Client: The target is a DUF3224 domain-containing protein from Nitrospirota, and the sequence may be just one domain of it. The binder is a minibinder of 75 residues.
Target sequence: MRFRRSIVPTVFLLVMSMGLFYEAEAKTVAAGHATVSWKGQGVIDDLGDGYRAFSGTITGTLLVKHLPEGSAPAQIHAGKIDCQAVFRISETNEERHTALCIVRAHEGKDLAYGEMRCAGKKHECKGEFTWVWGRGGFKGITGTTPYVGGIFIEDQKEGRIYGSAHWPEMTYSLP
Starting design: MRVFEALKDVFDNPNKDTVKKAIKTAKKHYPNNPSQYKFVRNFVLLIVKFANEDGDPGFKDEEERKEVLEWVKKA

Here is the predicted structure of the unmutated complex.
């Protein structure tokens, strides 16, 4: 068997080298402590066994209290968050929350899409918020940041919920 | 992942064509899961709702965006 592959390793090395030339510089933004006050509208179903499920839209106002260290471009100060969410809610059992969210900052000029997932007990659903896509100043946003959230059912028949969330250290990376 | 890619296209370029493609893709991917389809459709709704707030909408005008928004609600 004859292999004339000496050129193939050279081509692969060139491709790998070109990949290194395309490597972007990432900048991590430490935005600080963030809180959200939010409300939701959707459908609340009784699942039995002490569980209920919410499926619907969440809207909230985000406020960031910055730490005194330096800042980076596109730092979030205040904004809006809107999510499509599915929450498994319980008074006595583990809850699980999932949401796809759009964060709007800078008077709507900069948008980021993030994913939220958490698990835990009532008022202490702990998990992560993952930055996935961005536009404007958030273009190329990535990263994962700790998240804690809580839910209250305001009106089960009307499908209204409310709650709050906390990012103890909201962070994200930009290229 | 085909649905993820279609959603990214809507997010990056919210217009009539990307929205229709994403809805068609979601219907194809979730033919027997109406809850998952509706979840994806409603996320597309959020993107269309905020398209003009970028100051660079992919729609011809506000009337077209509203027409697409109403179409998605009924899809």
């Amino acid at each position: 068997m004859r292999f004339r592959r000496s050129i193939v390793p050279t081509v692969f090395l060139l491709v790998m080298s070109m990949g290194l030339f395309y490597e972007a510089e990432a900048k991590t933004v430490a935005a600080g402590h963030a809180t959200v006050s939010w409300k939701g509208q959707g459908v609340i179903d009784d699942l039995g066994d002490g569980y209920r499920a919410f499926s619907g839209t969440i809207t909230g106002t985000l406020l960031v209290k910055h730490l005194p260290e330096g800042s980076a471009p596109a730092q979030i100060h205040a904004g809006k968050i809107d999510c499509q969410a599915v929450f498994r809610i319980s008074e006595t059992n583990e809850e699980r929350h999932t949401a796809l969210c759009i964060v709007r900052a800078h008077e709507g000029k900069d948008l980021a899409y993030g994913e939220m997932r958490c698990a835990g007990k009532k008022h202490e659903c702990k998990g992560e918020f993952t930055w996935v896509w961005g536009r404007g100043g958030f273009k190329g946003i990535t990263g994962t940041t700790p998240y804690v959230g809580g839910i209250f059912i305001e009106d089960q028949k009307e499908g209204r919920i409310y709650g709050s969330a906390h990012w103890p250290e909201m962070t994200y990376s930009l290229p | 992942m085909r649905v993820f890619e279609a959603l990214k296209d809507v997010f990056d370029n919210p217009n009539k064509d990307t929205v229709k493609k994403a809805i068609k893709t979601a219907k194809k991917h979730y033919p027997n899961n109406p809850s998952q389809y509706k979840f994806v459709r409603n996320f597309v709704l959020l993107i269309v709702k905020f398209a003009n707030e970028d100051g660079d909408p992919g729609f011809k005008d506000e009337e077209e965006r509203k027409e697409v928004l109403e179409w998605v609600k009924k899809a």
What does the binding site look like?

Consultant: It is mostly a strand surface on the target. Nonpolar and aromatic residues (V86, L100, I102, Y113, V132, W133) sit among charged ones (D82, R104, E115, R135). The binder covers it with helix 1 and helix 3. Every structure and every change in affinity discussed here is computed from models; none has been tested in the laboratory.

Client: Take L7Y + F50Y first. L7, on helix 1, packs against the target's W133. F50, on helix 3, packs against the target's D82, I102 and R104. Both become tyrosine, an aromatic ring with a hydroxyl.

Consultant: This design is expected to reduce affinity, so the starting design stays the incumbent. The model doesn't settle on a reliable placement, so the new contacts can't be described. Nor can the loss be assigned to either substitution.

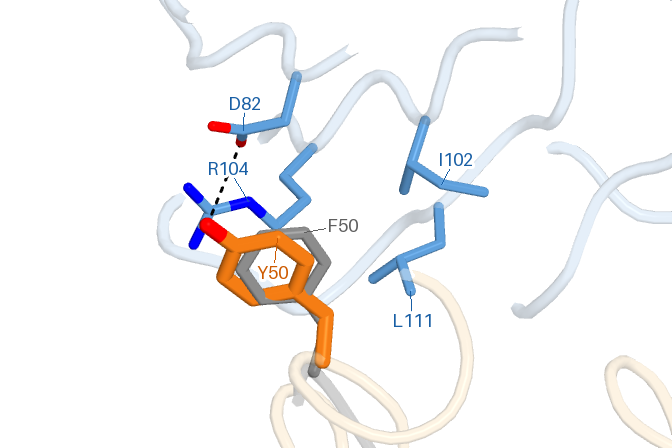
Close-up of F50Y, with the old side chain in gray, the new one in orange and the target's D82, I102, R104 and L111 in blue. Only one of the repeated predictions is pictured each time, with dashes for its possible hydrogen bonds; the text follows the consensus of the predictions, so the two can differ.

Client: Next is F39Y + F50W, both on helix 3. F39 packs against the target's Q84, A85, V86 and L100; F50 has the contacts just described. One substitution adds a hydroxyl, the other a bulkier ring.

Consultant: Predicted affinity decreases, and the incumbent is unchanged. Again no dependable pose emerges. Both new residues are still aromatic, so keeping a ring is evidently not enough for this pair, but the contacts don't say why.

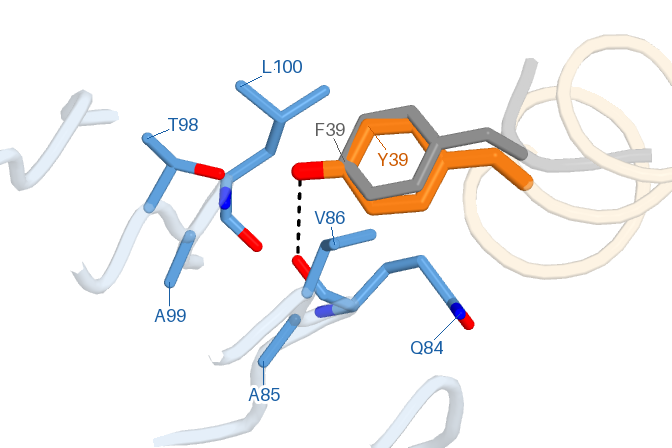
Close-up of F39Y with the target's Q84, A85, V86, T98, A99 and L100.

Client: What about K8V + F11L on helix 1? K8 packs against the target's W133. F11 packs against the target's Y113, W133, G134 and R135, and its backbone hydrogen-bonds to R135.

Consultant: It comes out behind in the prediction and is set aside. The binding pose is uncertain here too. F11L gives up an aromatic ring that lies against two target aromatics, which may be costly, but K8V changes at the same time and the two can't be separated.

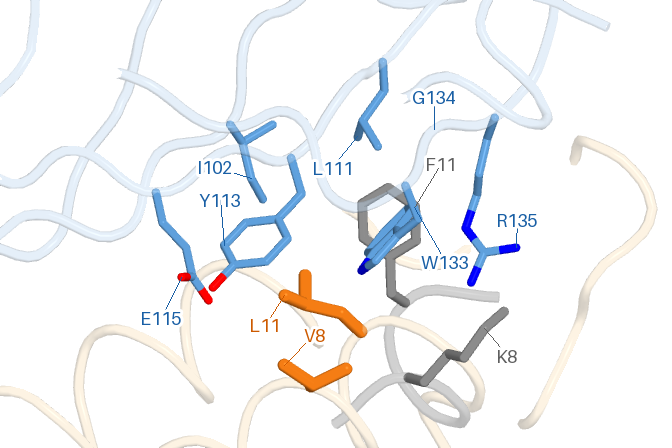
Close-up of K8V and F11L with the target's I102, L111, Y113, E115, W133, G134 and R135.

Client: Now F43I + L46F, which moves the aromatic ring from one helix 3 position to another. F43 packs against the target's L100, I102 and Y113, and L46 against its D82, C83 and Q84.

Consultant: A large drop in predicted affinity follows, and the incumbent holds. The model offers no trustworthy new contacts. One possible reading is that the ring is needed at 43, or that 46 has little room for one; this pair can't tell them apart.

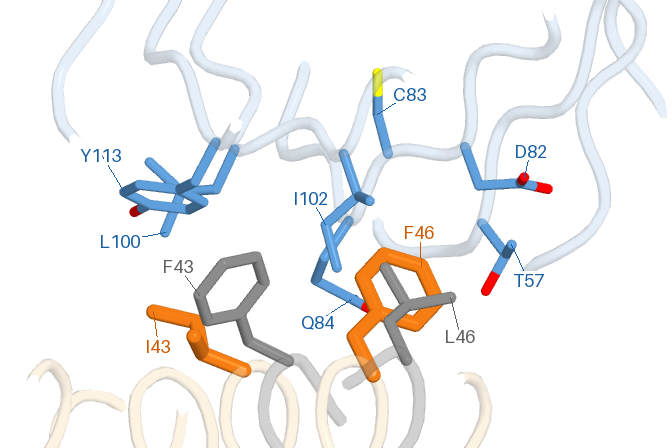
Close-up of F43I and L46F with the target's T57, D82, C83, Q84, L100, I102 and Y113.

Client: F4R stands alone. F4, on helix 1, packs against the target's V132 and W133, and the substitution puts a long, positively charged side chain there.

Consultant: This design is expected to enhance affinity by a wide margin, and it becomes the incumbent. R4 forms a salt bridge with the target's E115 and still packs against W133, though it gives up V132. Elsewhere, L46 loses its contact with Q84. The likely gain is opposite charges pairing where phenylalanine had nothing to offer E115.

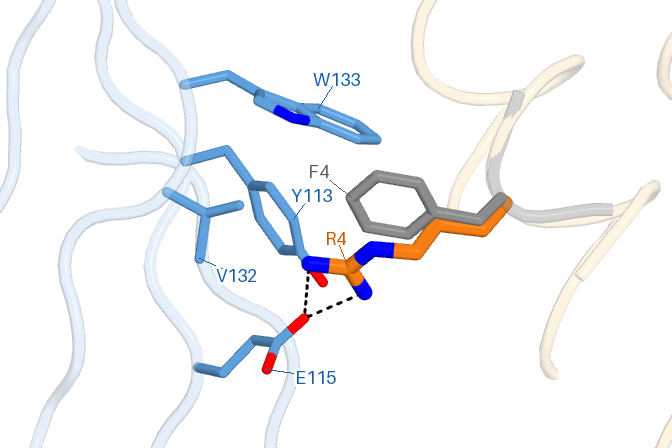
Close-up of F4R with the target's Y113, E115, V132 and W133.

Client: On that background, F39V trims the helix 3 phenylalanine that packs against the target's Q84, A85, V86 and L100.

Consultant: Predicted affinity falls sharply, and the F4R design remains the incumbent. V39 still reaches Q84, V86 and L100 but not A85. Changes spread further: R4 and L7 lose their packing on the target's W133, and F11 loses its backbone hydrogen bond to R135. Valine is probably too small to fill the space the ring occupied.

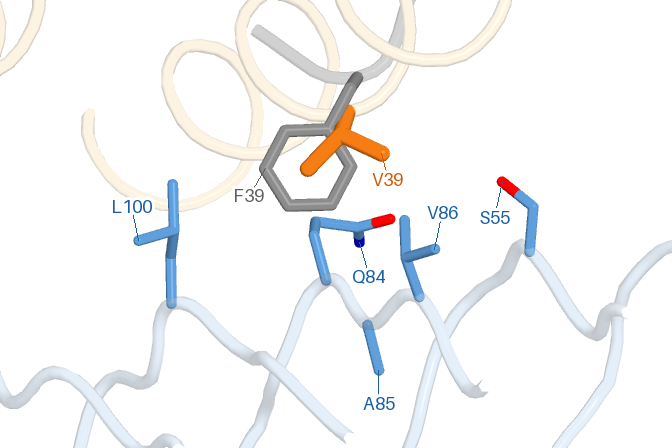
Close-up of F39V with the target's S55, Q84, A85, V86 and L100.

Client: V40W is next door on helix 3. V40 has no steady contact with the target, so could a large aromatic create one?

Consultant: It does create one, yet the design comes out behind in the prediction and is not carried forward. W40 packs against the target's L100. The contacts show a gain and no loss, so they don't explain the result.

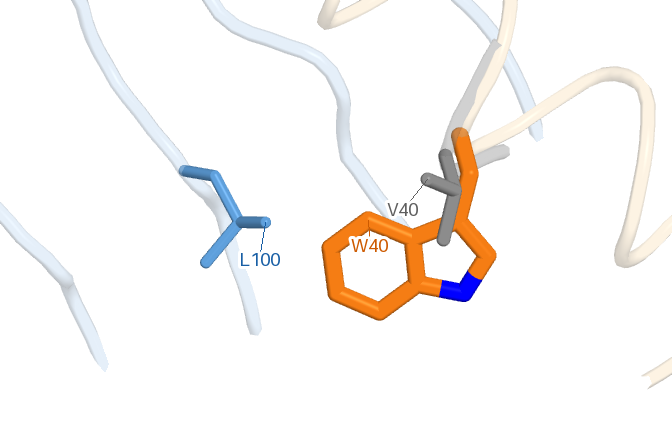
Close-up of V40W with the target's L100.

Client: R4L + D12H changes helix 1 twice. R4 has its salt bridge with the target's E115 and packs against W133; D12 makes no steady contact.

Consultant: Affinity is expected to be reduced, leaving the incumbent in place. L4 keeps the packing on the target's W133 but can't pair with E115, while H12 gains packing on W133. Losing the charge pair is the probable cost, with the caveat that D12H came along too.

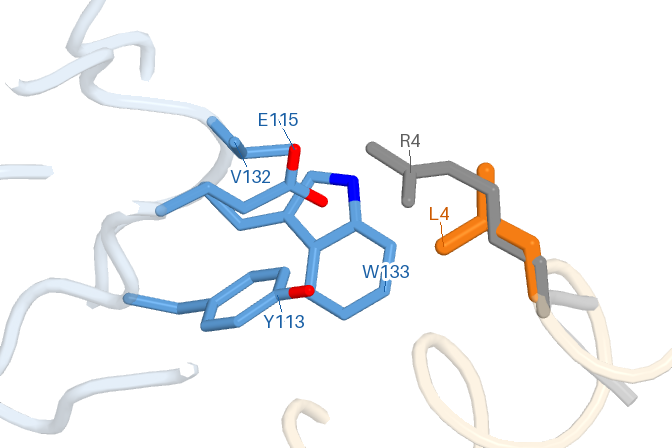
Close-up of R4L with the target's Y113, E115, V132 and W133.

Client: Then K8D + F50Y. K8 packs against the target's W133; in the incumbent, F50 packs against its D82 and R104. Both new side chains can hydrogen-bond.

Consultant: And they do, but predicted affinity still decreases and the incumbent stays. D8 hydrogen-bonds to the target's Y113 and packs on W133. Y50 hydrogen-bonds to D82 and keeps its packing. D12 also gains a hydrogen bond to W133, yet R4 and L7 lose their packing there. Perhaps the new polar contacts don't repay that lost packing.

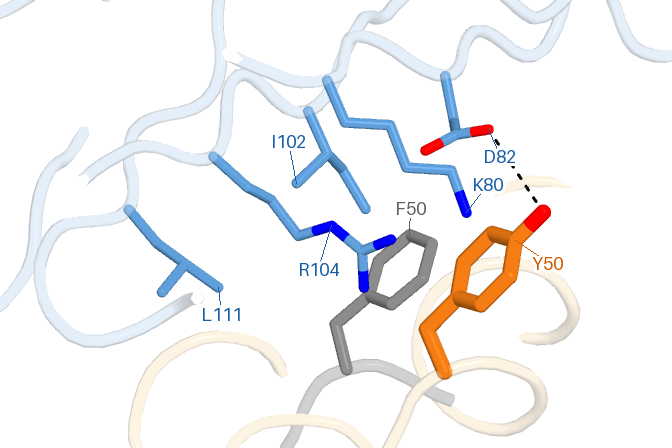
Close-up of F50Y with the target's K80, D82, I102, R104 and L111.

Client: N42D swaps a neutral polar side chain for a negatively charged one of similar size. N42, on helix 3, packs against the target's Q84.

Consultant: Predicted affinity is essentially unchanged, and the incumbent is kept. D42 packs against the same Q84. Since the target residue it meets is polar and uncharged, the added charge probably has little to work with or against.

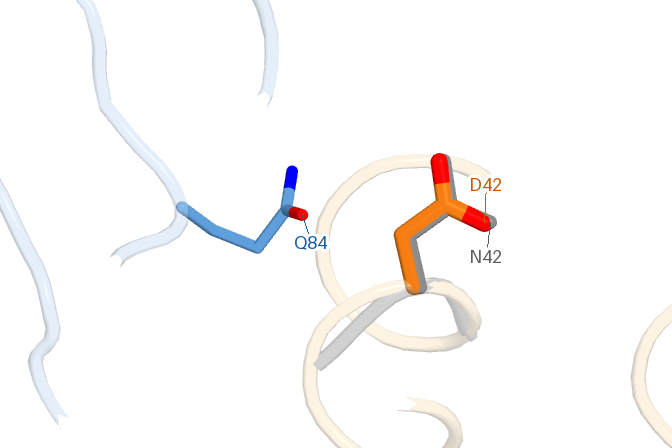
Close-up of N42D with the target's Q84, the old binder laid onto the new pose.

Client: R4W + N42H brings an aromatic back to position 4, in place of the arginine that bridges to the target's E115 and packs against W133. It also puts histidine where N42 packs against Q84.

Consultant: The design comes out far behind in the prediction, so the incumbent stands. W4 packs against the target's Y113 and W133 but has no salt bridge. H42 packs on T57 and Q84 and hydrogen-bonds to Q84. On helix 3, F39 loses A85 and F43 loses L100. The missing charge pair is a plausible cause, though the shifts on helix 3 may matter as well.

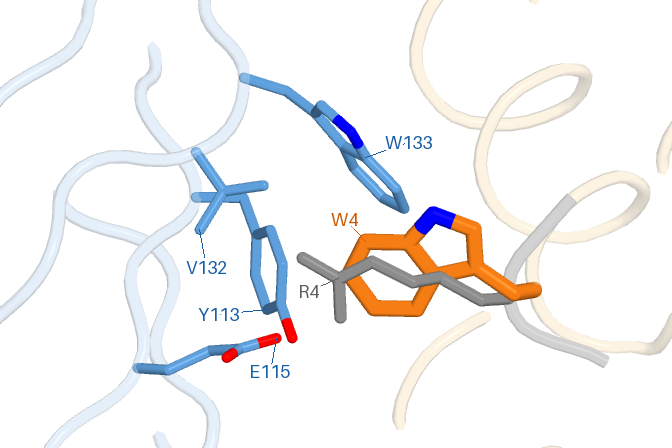
Close-up of R4W with the target's Y113, E115, V132 and W133.

Client: R4I + D54E tests a branched nonpolar side chain at the same place. D54, in a loop, only grazes the target's K109, and glutamate keeps its charge.

Consultant: A steep loss of affinity is predicted; the incumbent is retained. I4 packs against the target's W133 without the bridge to E115, and E54 makes the same marginal approach to K109. The lost charge pair again looks the likelier reason, but this pair doesn't prove it.

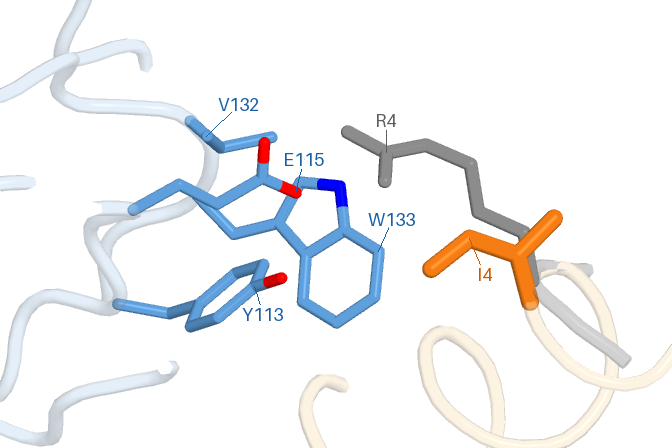
Close-up of R4I with the target's Y113, E115, V132 and W133.

Client: R4Q alone would be cleaner: still polar, but without the positive charge that pairs with the target's E115. R4 also packs against W133.

Consultant: It is expected to reduce affinity, and the incumbent remains. Q4 still packs against the target's W133; only the salt bridge disappears. With nothing else substituted, this is the clearest sign that the charge at position 4 matters, beyond polarity.

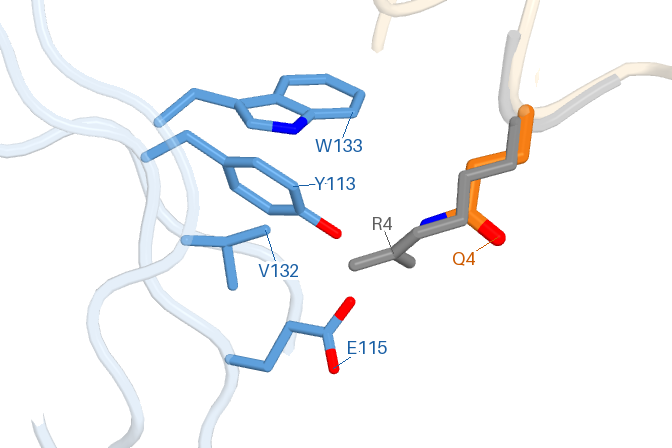
Close-up of R4Q with the target's Y113, E115, V132 and W133.

Client: K8V returns, now as K8V + G58N. K8 packs against the target's W133, and G58, in a loop, has no steady contact.

Consultant: Predicted affinity increases, and this design is the new incumbent. V8 packs against the target's Y113 and W133, and N58 hydrogen-bonds to R135. R4 now packs on V132 instead of W133, L7 on Y113 instead of W133, and F39 gains T98. A nonpolar side chain plausibly suits the two aromatics, and asparagine offers polar groups that glycine's missing side chain can't, but the credit can't be divided.

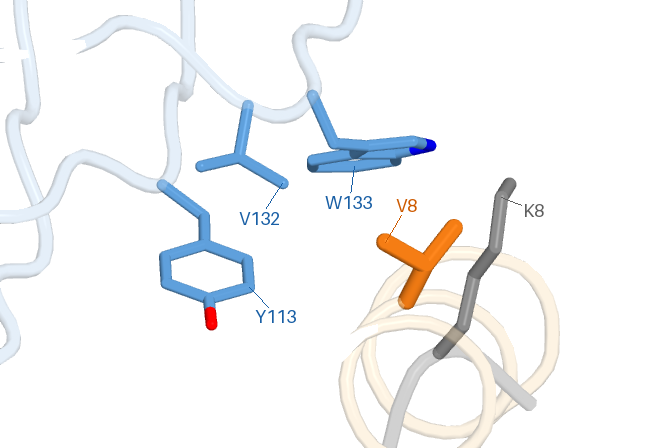
Close-up of K8V with the target's Y113, V132 and W133.

Client: L46M + F50Q, on helix 3. In the incumbent, L46 packs against the target's D82, C83 and I102. F50 packs against D82, and its backbone hydrogen-bonds to R104.

Consultant: The prediction shows no real difference, so the incumbent is not replaced. M46 keeps those contacts and adds Q84. Q50 hydrogen-bonds to the target's D82 and R104 and packs on R104, while N58 loses its hydrogen bond to R135. Gains and losses may roughly cancel.

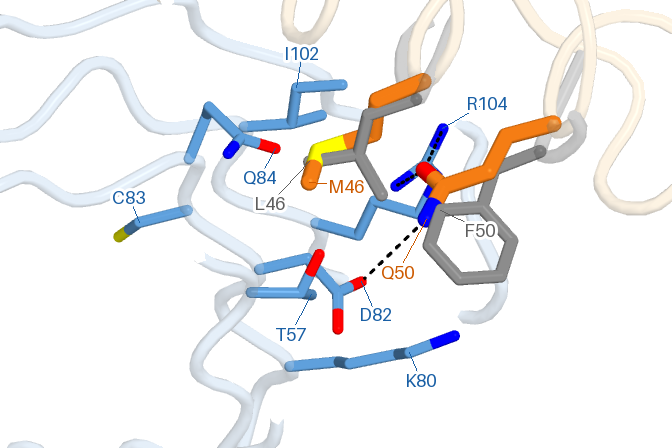
Close-up of L46M and F50Q with the target's T57, K80, D82, C83, Q84, I102 and R104.

Client: Which design stands as the overall best?

Consultant: The one carrying F4R + K8V + G58N. Its predicted affinity is far above that of the starting design, and its modelled interface is a confident one, though whether it binds is unknown.
Final design: MRVREALVDVFDNPNKDTVKKAIKTAKKHYPNNPSQYKFVRNFVLLIVKFANEDGDPNFKDEEERKEVLEWVKKA

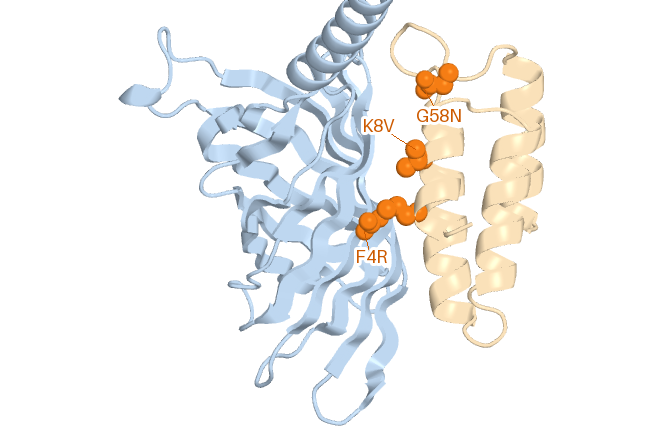
The whole final complex, with the target in pale blue, the binder in pale orange and the side chains that differ from the start as orange spheres.

Client: So what does this target want from a binder?

Consultant: The predictions favor a positive charge at position 4, within reach of the target's E115. Arginine comes out ahead of every alternative tried there, nonpolar, aromatic or neutral polar, and R4Q isolates the effect.

They also favor a full-sized phenylalanine at 39, facing the target's Q84, A85, V86 and L100; valine alone is costly there, and tyrosine fares poorly in a pair. Phenylalanine at 11 and 43 is best kept, since both replacements come out behind, though only in pairs. Along helix 1, nonpolar side chains at 7 and 8 suit the target's Y113 and W133, with the doubt that K8V succeeds in one pair and fails in another.

Some positions are more forgiving. At 42, asparagine and aspartate are equivalent against Q84. At 46 and 50, methionine and glutamine together are tolerated, whereas F50Y and F50W appear only in pairs that lose. N58 may help through R135, but it is never tested alone.

What to avoid is removing the charge at 4, shrinking 39, or adding bulk at 40. Nor should new contacts be taken as proof of a gain: V40W and K8D + F50Y both add some, and both are predicted to bind less tightly.